# Editing a nanobody against an acylneuraminate cytidylyltransferase

The surface this nanobody covers is built from two helical stretches, their neighbouring loops and a short piece of strand. One helix offers an exposed leucine beside acidic side chains, the other a lysine, a serine and a tyrosine, with backbone groups open to hydrogen bonding nearby. It belongs to an acylneuraminate cytidylyltransferase family protein from Campylobacterales, possibly just one domain of it. Every structure and outcome here is computed, and no binding has been measured.

Target: MATLTLAHSHSRFLSIIPARSGSKGLPDKNIKLLCGKPLLAWSIESALDSAYIDEVVVSTDSSVYADIAKSYGANVPFLRPESLSSDTTTTFDVLEHCIRFYKESLGKEL

Starting nanobody: QVQLQESGGGLVQAGGSLRLSCAASGSLLGITQMGWYRQAPGKQREFVAISYRRKIMYAGSVKGRFTISRDNAKNTVYLQMNSLEPEDTAVYYCNVVDSRGPYWGQGTQVTVSA

Predicted starting complex, target first:
Amino acid sequence: MATLTLAHSHSRFLSIIPARSGSKGLPDKNIKLLCGKPLLAWSIESALDSAYIDEVVVSTDSSVYADIAKSYGANVPFLRPESLSSDTTTTFDVLEHCIRFYKESLGKEL
Amino acid sequence: QVQLQESGGGLVQAGGSLRLSCAASGSLLGITQMGWYRQAPGKQREFVAISYRRKIMYAGSVKGRFTISRDNAKNTVYLQMNSLEPEDTAVYYCNVVDSRGPYWGQGTQVTVSA
């Protein structure tokens, strides 16, 4: 009788949630409460509910937002530099910064 | 009103093992998540592992060495830490989330000597 050994999946996804404190239209919107939870917490929980996400990272310029994010199960391995926290900062800028951080500071290719 | 009791920390030589426990008591309502973070001197508190509903997630640096588990009847989460390295030295914090929000333990020190 042959022994079947299954290889584990290589499909791994990291969720990156951008959460800037200085939004022009609605200051501190990411920590405003909706049904007793900060809006940021709902975003984190939505990512945690996904079957394919192995880690939830919040990219924020705010240590207050970072503490809230960690309280709800996210990782915050860095604070986003102010140069990447402006109204002109794109989603791609945020993603590129995070990927570079993992490679350069943690030695991890994403 | 809600209390988290962490235990199991201590001093261990590299290659050794420790098992951390965190028991949650008090007026908890619908626990969705229990987990562990750690903070080494001079560093920010960092993610280690969580159990969210039926899903288990680990930081890459501990995957394969650490195992999270929970006993829902006792509202207790465990962290089995094997193959410990000096870089695992930190204060380990228990985190619990229920319908009202998050709670943190006071932390338990883990020290891994070379």

Residues are numbered sequentially along each chain, not by an antibody scheme. Each mutant is made from, and compared with, the working design: the best so far. All edits are on the binder.

## 1. What do Tyr52→Arg and Met57→Leu do?

Prediction: Together they impair binding. In CDR2, Tyr52 packs against the target's Leu48 and Asp49 and hydrogen bonds to Asp49, while Met57 lies across target Leu48, Ile53, Asp54 and Glu55. The mutant has no reliable pose, so neither edit can be singled out. The starting sequence remains the working design.

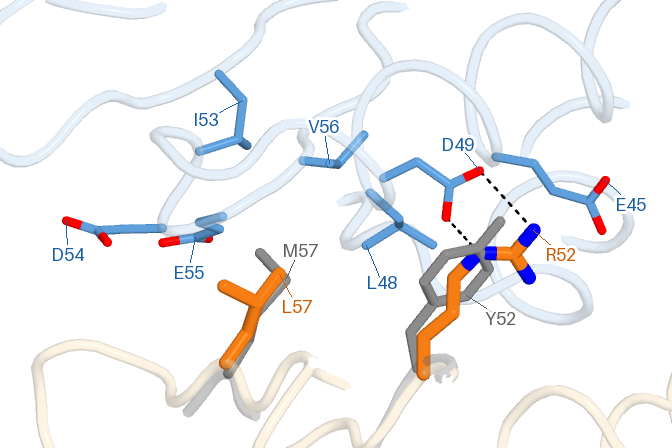
Tyr52→Arg and Met57→Leu near target Leu48, Asp49 and Asp54, with old side chains gray, new ones orange and target residues blue. In every panel, a dashed line is a polar contact in that particular model; a bond that most other predictions lack is treated as absent in the text.

## 2. How do Val97→Pro and Gly101→His fare?

Prediction: Binding is strongly impaired, and both edits are dropped. CDR3's Val97 rests on the target's Tyr72, which Gly101 only grazes. The model cannot place the mutant with confidence. Adding a proline and removing a glycine both restrict the backbone, which may distort the loop.

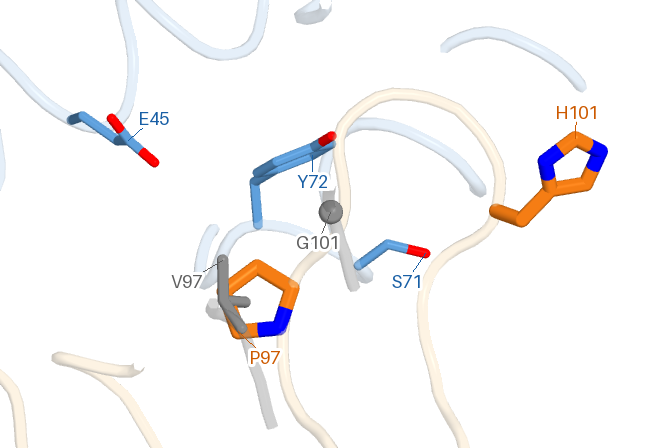
Val97→Pro and Gly101→His laid onto the earlier pose, with target Glu45, Ser71 and Tyr72.

## 3. What about Ile50→Tyr with Met57→Tyr?

Prediction: This CDR2 pair severely impairs binding and is set aside. Ile50 sits against the target's Leu48 and Gly73, and Met57 also touches Leu48. Two aromatic rings may crowd that patch, though the docking is too uncertain to show it.

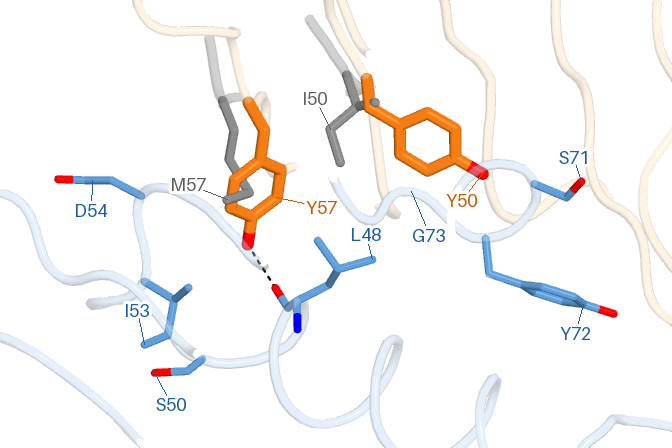
Ile50→Tyr and Met57→Tyr with target Leu48, Ile53, Asp54 and Gly73.

## 4. What follows from Ser99→Ala and Gly101→Arg?

Prediction: These CDR3 edits greatly impair binding and are not kept. Ser99 only brushes the target's Lys37, as Gly101 does Tyr72. No dependable complex emerges, and such faint original contacts do not explain the loss.

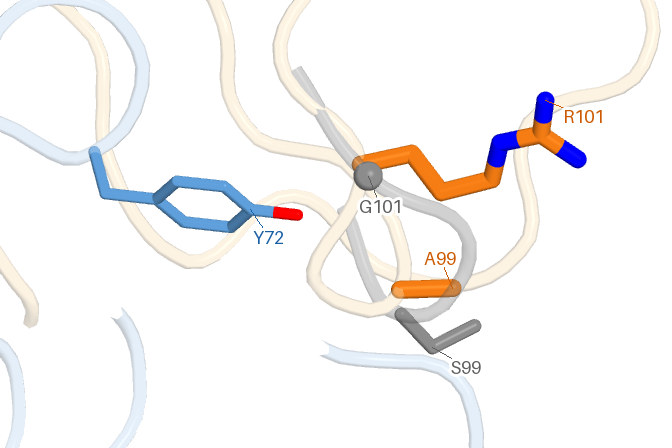
Ser99→Ala and Gly101→Arg laid onto the earlier pose, beside target Tyr72.

## 5. How does binding respond to Gln33→Ser and Pro102→Ile?

Prediction: It is heavily impaired, so the working design stands. CDR1's Gln33 skims the target's Leu48, Ser71, Tyr72 and Gly73, while CDR3's Pro102 packs against Ser71 and Tyr72. The mutant's position is unresolved. Losing proline's rigid ring is a plausible cause, but it is not tested alone.

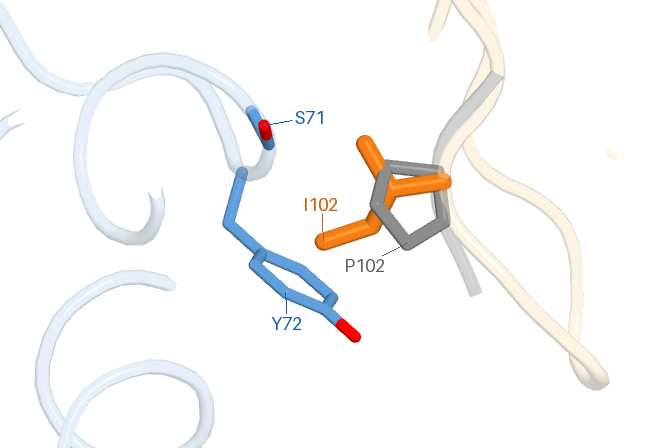
Pro102→Ile laid onto the earlier pose, next to target Ser71 and Tyr72.

## 6. What happens with Tyr52→Gly and Gly101→Thr?

Prediction: The edits sharply impair binding and are discarded. Glycine at CDR2 position 52 has no side chain to cover the target's Leu48 or hydrogen bond to Asp49. Threonine, meanwhile, replaces a CDR3 glycine that hardly reaches target Tyr72. Without a trustworthy pose, their shares are unknown.

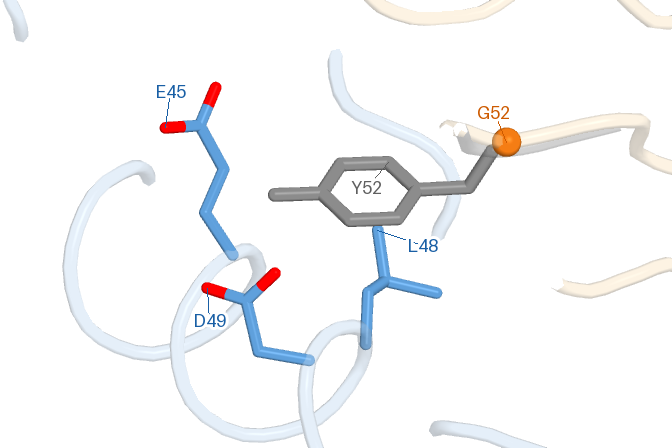
Tyr52→Gly laid onto the earlier pose, facing target Glu45, Leu48 and Asp49.

## 7. What is the effect of Ile50→Phe and Met57→Leu?

Prediction: Binding is badly impaired, and neither edit is retained. Both CDR2 positions stay hydrophobic, yet the mutant finds no convincing placement. As with tyrosine in mutant 3, a ring may fit poorly where Ile50 meets the target's Leu48 and Gly73. Both mutants also replace Met57, however.

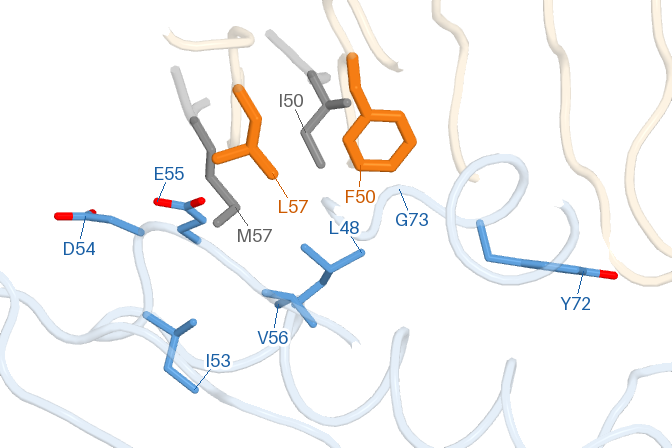
Ile50→Phe and Met57→Leu with target Leu48, Ile53, Asp54 and Gly73.

## 8. Where do Lys55→Met and Pro102→Ile lead?

Prediction: They impair binding by a wide margin and are left behind. CDR2's Lys55 hydrogen bonds to the target backbone at Leu48, Ser50 and Ile53. Methionine has similar reach but no amino group to donate those bonds. The pose is uncertain, and Pro102's ring against target Ser71 and Tyr72 is also gone, so either edit could be responsible.

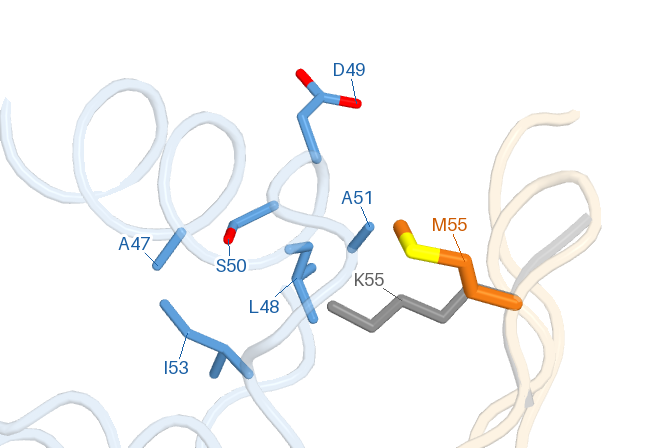
Lys55→Met laid onto the earlier pose, among target Leu48, Ser50 and Ile53.

## 9. What comes of Gln33→Asn and Tyr52→Arg?

Prediction: The pair improves binding and enters the working design. Where CDR1's Gln33 made only glancing contacts, the shorter Asn33 hydrogen bonds to the backbone of target Tyr72. In CDR2, Arg52 keeps tyrosine's packing on target Leu48 and replaces its hydrogen bond to Asp49 with salt bridges to both Asp49 and Glu45.

A long, positive side chain seems well matched to this acidic helix. Yet Arg52 was also in mutant 1, so its value probably depends on the accompanying edits.

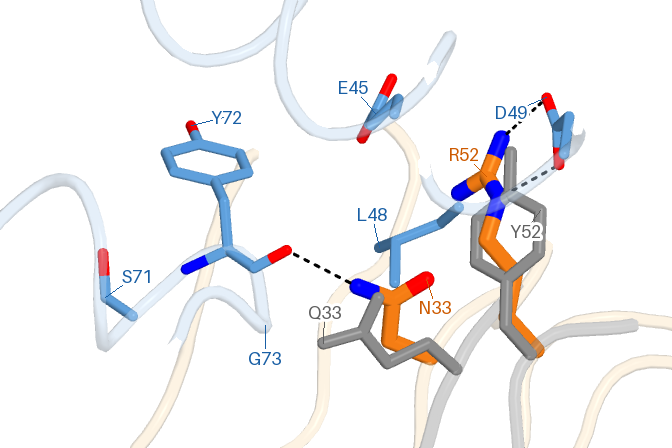
Gln33→Asn and Tyr52→Arg with target Glu45, Leu48, Asp49 and Tyr72.

## 10. What do Arg53→Lys, Met57→Leu and Gly101→Phe change?

Prediction: Binding improves, and all three are carried forward. In CDR2, Lys53 keeps the salt bridge to target Asp49 and adds packing against it. Leu57 touches only target Asp54, whereas methionine here spanned Ile53 to Val56. CDR3's Phe101 has no steady target contact, but its unedited neighbour Arg100 now packs on target Gly36 and Lys37 and makes a backbone hydrogen bond with Tyr72.

The loop may have settled differently, although no single edit can take the credit. Leu57 and a side chain at 101, both seen in earlier losses, are evidently tolerated in this setting.

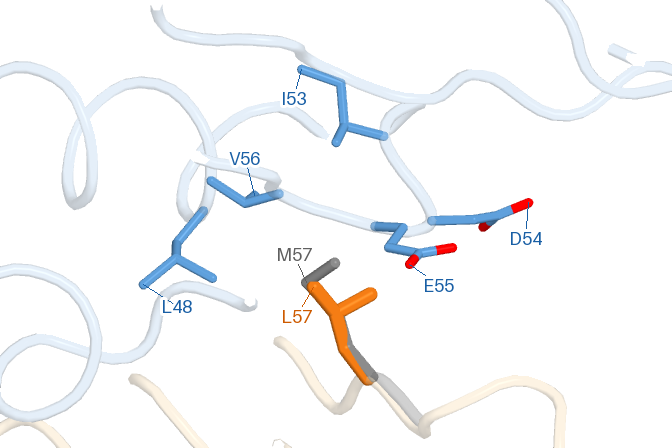
Met57→Leu alongside target Leu48 and Ile53 through Val56.

## 11. How do Leu28→Ile and Ser99→Glu perform?

Prediction: They impair binding and are not adopted. CDR1 position 28 has no steady target contact with either side chain. CDR3's Glu99 just reaches the target's Lys37, without a salt bridge. Elsewhere, binder Lys55 gains packing on target Leu48 and Trp104 a hydrogen bond to target Ser71, so the contacts do not account for the decline.

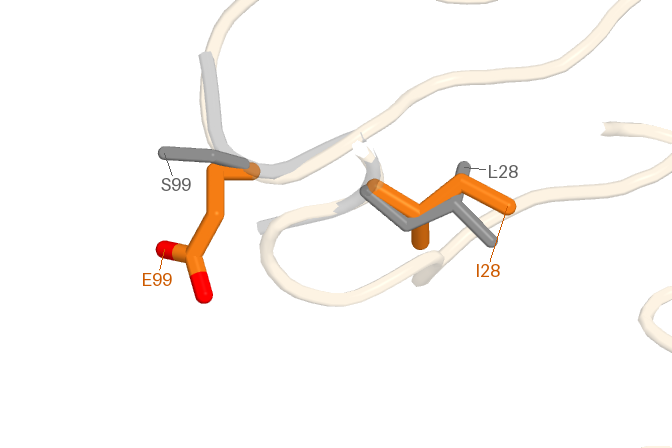
Leu28→Ile and Ser99→Glu, with no target residue near enough to draw.

## 12. What results from Ile50→Arg and Leu57→Asn?

Prediction: Binding is impaired, leaving the working design as it is. Both new CDR2 residues keep the old packing partners and add hydrogen bonds to the target backbone: Arg50 to Gly73, Asn57 to Ile53 and Asp54. Polar groups must shed water to enter an interface, and these bonds may not repay that cost.

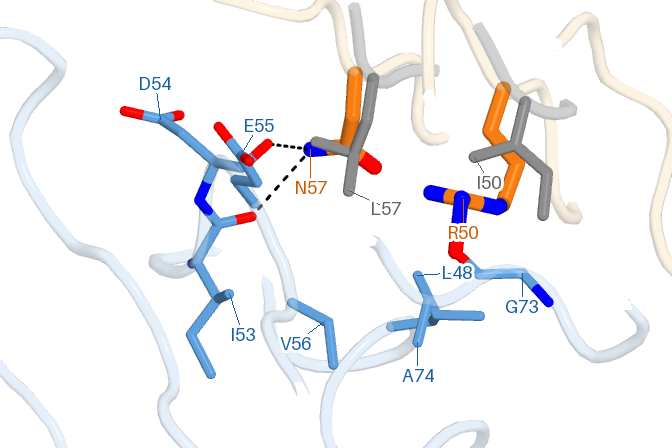
Ile50→Arg and Leu57→Asn with target Leu48, Ile53, Asp54 and Gly73.

## 13. What about Arg100→Lys and Pro102→Arg?

Prediction: This CDR3 pair drastically impairs binding and is dropped. Arg100 lies against the target's Gly36 and Lys37 and bonds through the backbone to Tyr72, while Pro102 rests on Ser71 and Tyr72. The mutant cannot be docked reliably. As in mutants 5 and 8, the loop may miss its proline, though each also carries another edit.

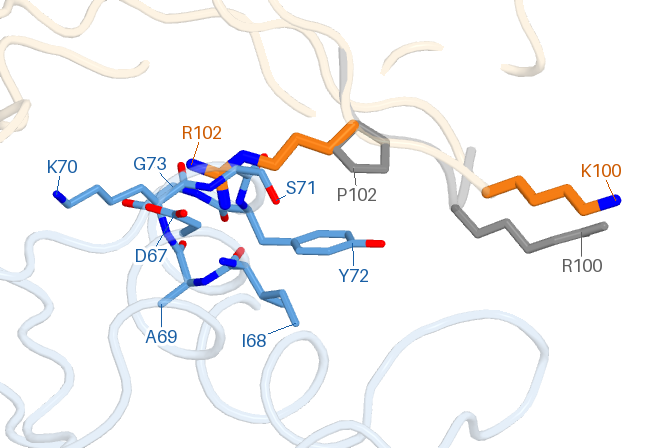
Arg100→Lys and Pro102→Arg laid onto the earlier pose, near target Lys70, Ser71 and Tyr72.

## 14. What do Leu57→Phe and Asn95→Gly bring?

Prediction: Binding is strongly impaired, and both are rejected. CDR2's Leu57 packs on the target's Asp54, and CDR3's Asn95 packs on Ser71 and hydrogen bonds to its backbone. No credible pose remains. Phenylalanine may be too bulky at 57, or glycine may leave a gap at 95.

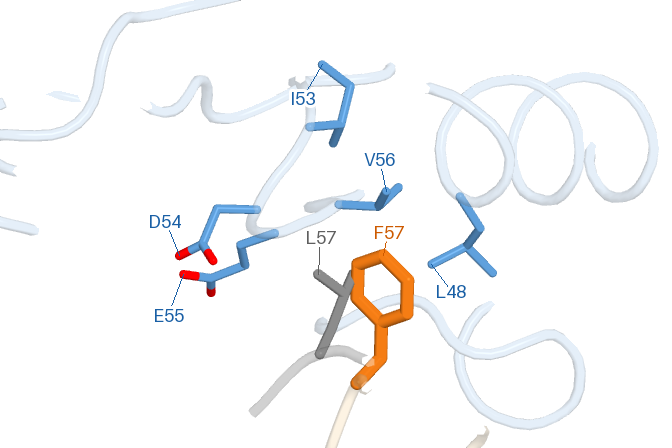
Leu57→Phe with target Leu48, Ile53, Asp54 and Glu55.

## 15. How do Met34→Glu and Asn95→Leu play out?

Prediction: They improve binding and join the working design. CDR3's Leu95 gives up asparagine's hydrogen bond but still packs on the target's Ser71, suggesting that filling this space matters more than polarity. CDR1 position 34 has no steady target contact before or after, so any effect is probably indirect.

Binder Asn33 also gains a hydrogen bond to target Glu45, and Trp104 one to target Ser71. Which edit brings these about is unresolved.

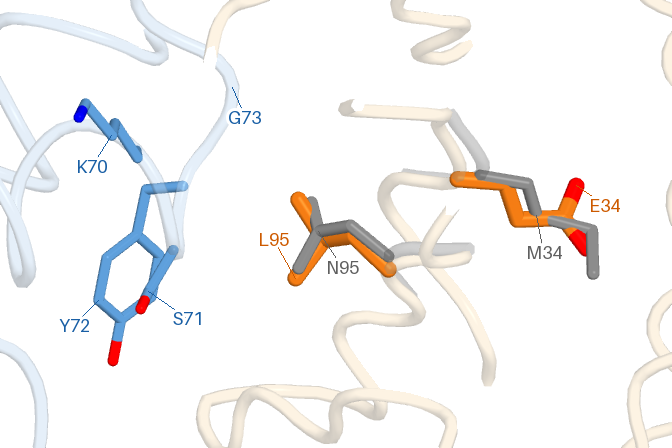
Met34→Glu and Asn95→Leu with target Lys70, Ser71, Tyr72 and Gly73.

## 16. What happens with Ile50→Leu, Lys53→Arg and Leu95→Phe?

Prediction: The trio greatly impairs binding and is not kept. In CDR2, Leu50 holds onto the target's Leu48 but loses Gly73, and Arg53 retains the Asp49 salt bridge without lysine's packing. CDR3's Phe95 meets target Gly73 instead of Ser71. Each edit preserves charge or hydrophobicity, so the loss probably reflects shape.

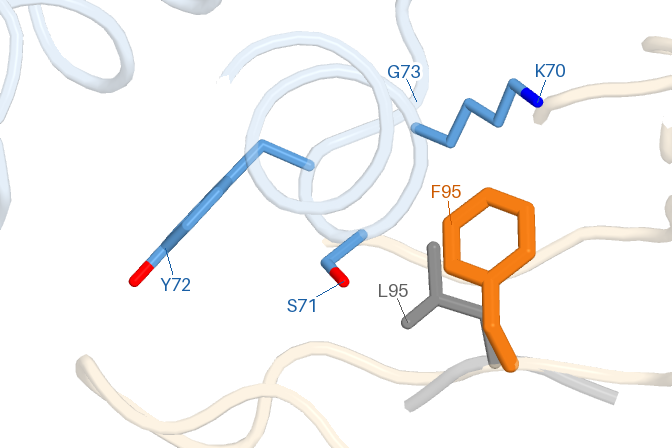
Leu95→Phe beside target Lys70, Ser71, Tyr72 and Gly73.

## 17. What do Lys55→Asn, Val97→Ile and Ser99→Gly do?

Prediction: They impair binding, and the working design is unchanged. CDR2's Asn55 still bonds to the target backbone at Leu48 and Ser50, but swaps Ile53 for Asp49 and lacks lysine's charge. In CDR3, Ile97 packs on target Tyr72 as valine did, and position 99 still has no steady contact. Binder Asn33 loses its hydrogen bonds to target Glu45 and Tyr72, which may explain part of the decline.

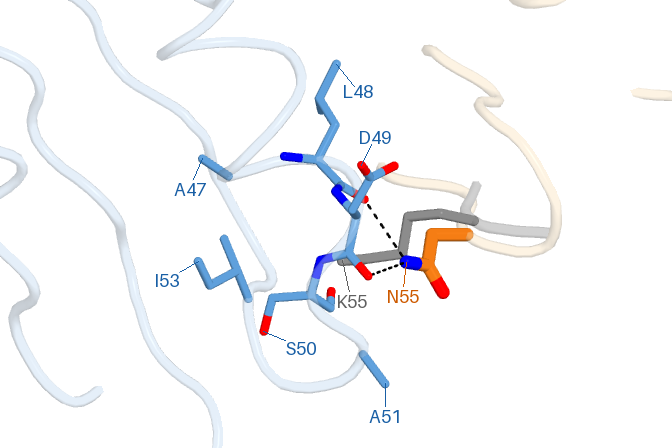
Lys55→Asn among target Leu48, Asp49, Ser50 and Ile53.

## What this target wants from a binder

The best design overall is mutant 15, which carries Gln33→Asn, Met34→Glu, Tyr52→Arg, Arg53→Lys, Met57→Leu, Asn95→Leu and Gly101→Phe. Its interface is modelled with confidence, and it is predicted to bind far better than the start.

Final nanobody: QVQLQESGGGLVQAGGSLRLSCAASGSLLGITNEGWYRQAPGKQREFVAISRKRKILYAGSVKGRFTISRDNAKNTVYLQMNSLEPEDTAVYYCLVVDSRFPYWGQGTQVTVSA

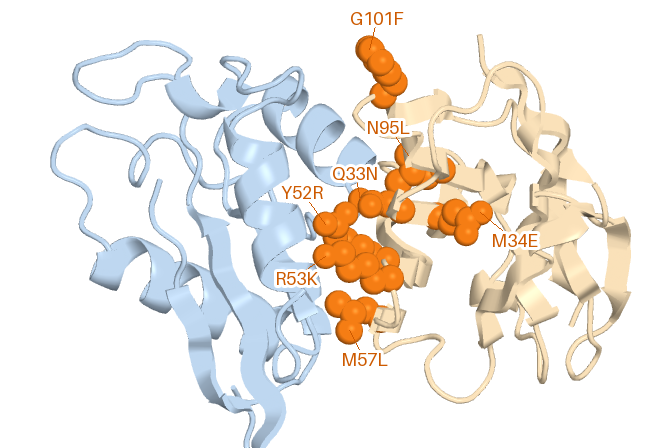
The final complex, with the target pale blue, the binder pale orange and side chains that differ from the start as orange spheres.

At the acidic helix, the predictions favor positive charge from CDR2: Arg52 bridging target Glu45 and Asp49, Lys53 pairing with Asp49, and Lys55 donating hydrogen bonds to the nearby backbone. A short amide at binder position 33 links target Glu45 and Tyr72.

For packing, they favor medium-sized aliphatic side chains: Ile50 on target Leu48 and Gly73, Leu57 on Asp54, Leu95 on Ser71 and Val97 on Tyr72. Binder Pro102 covers target Ser71 and Tyr72, and Arg100 reaches target Gly36 and Lys37. The framework contributes too, though these positions are never edited: Tyr37, Arg45 and Trp104 gather around target Lys70, and Phe47 meets target Asn75.

The predictions argue against aromatic rings at 50, 57 and 95, and against replacing Ile50, Lys55, Val97 or Pro102. Because edits always come in groups, these are tendencies, and a residue's worth can change with its company. Extra hydrogen bonds alone do not ensure better predicted binding.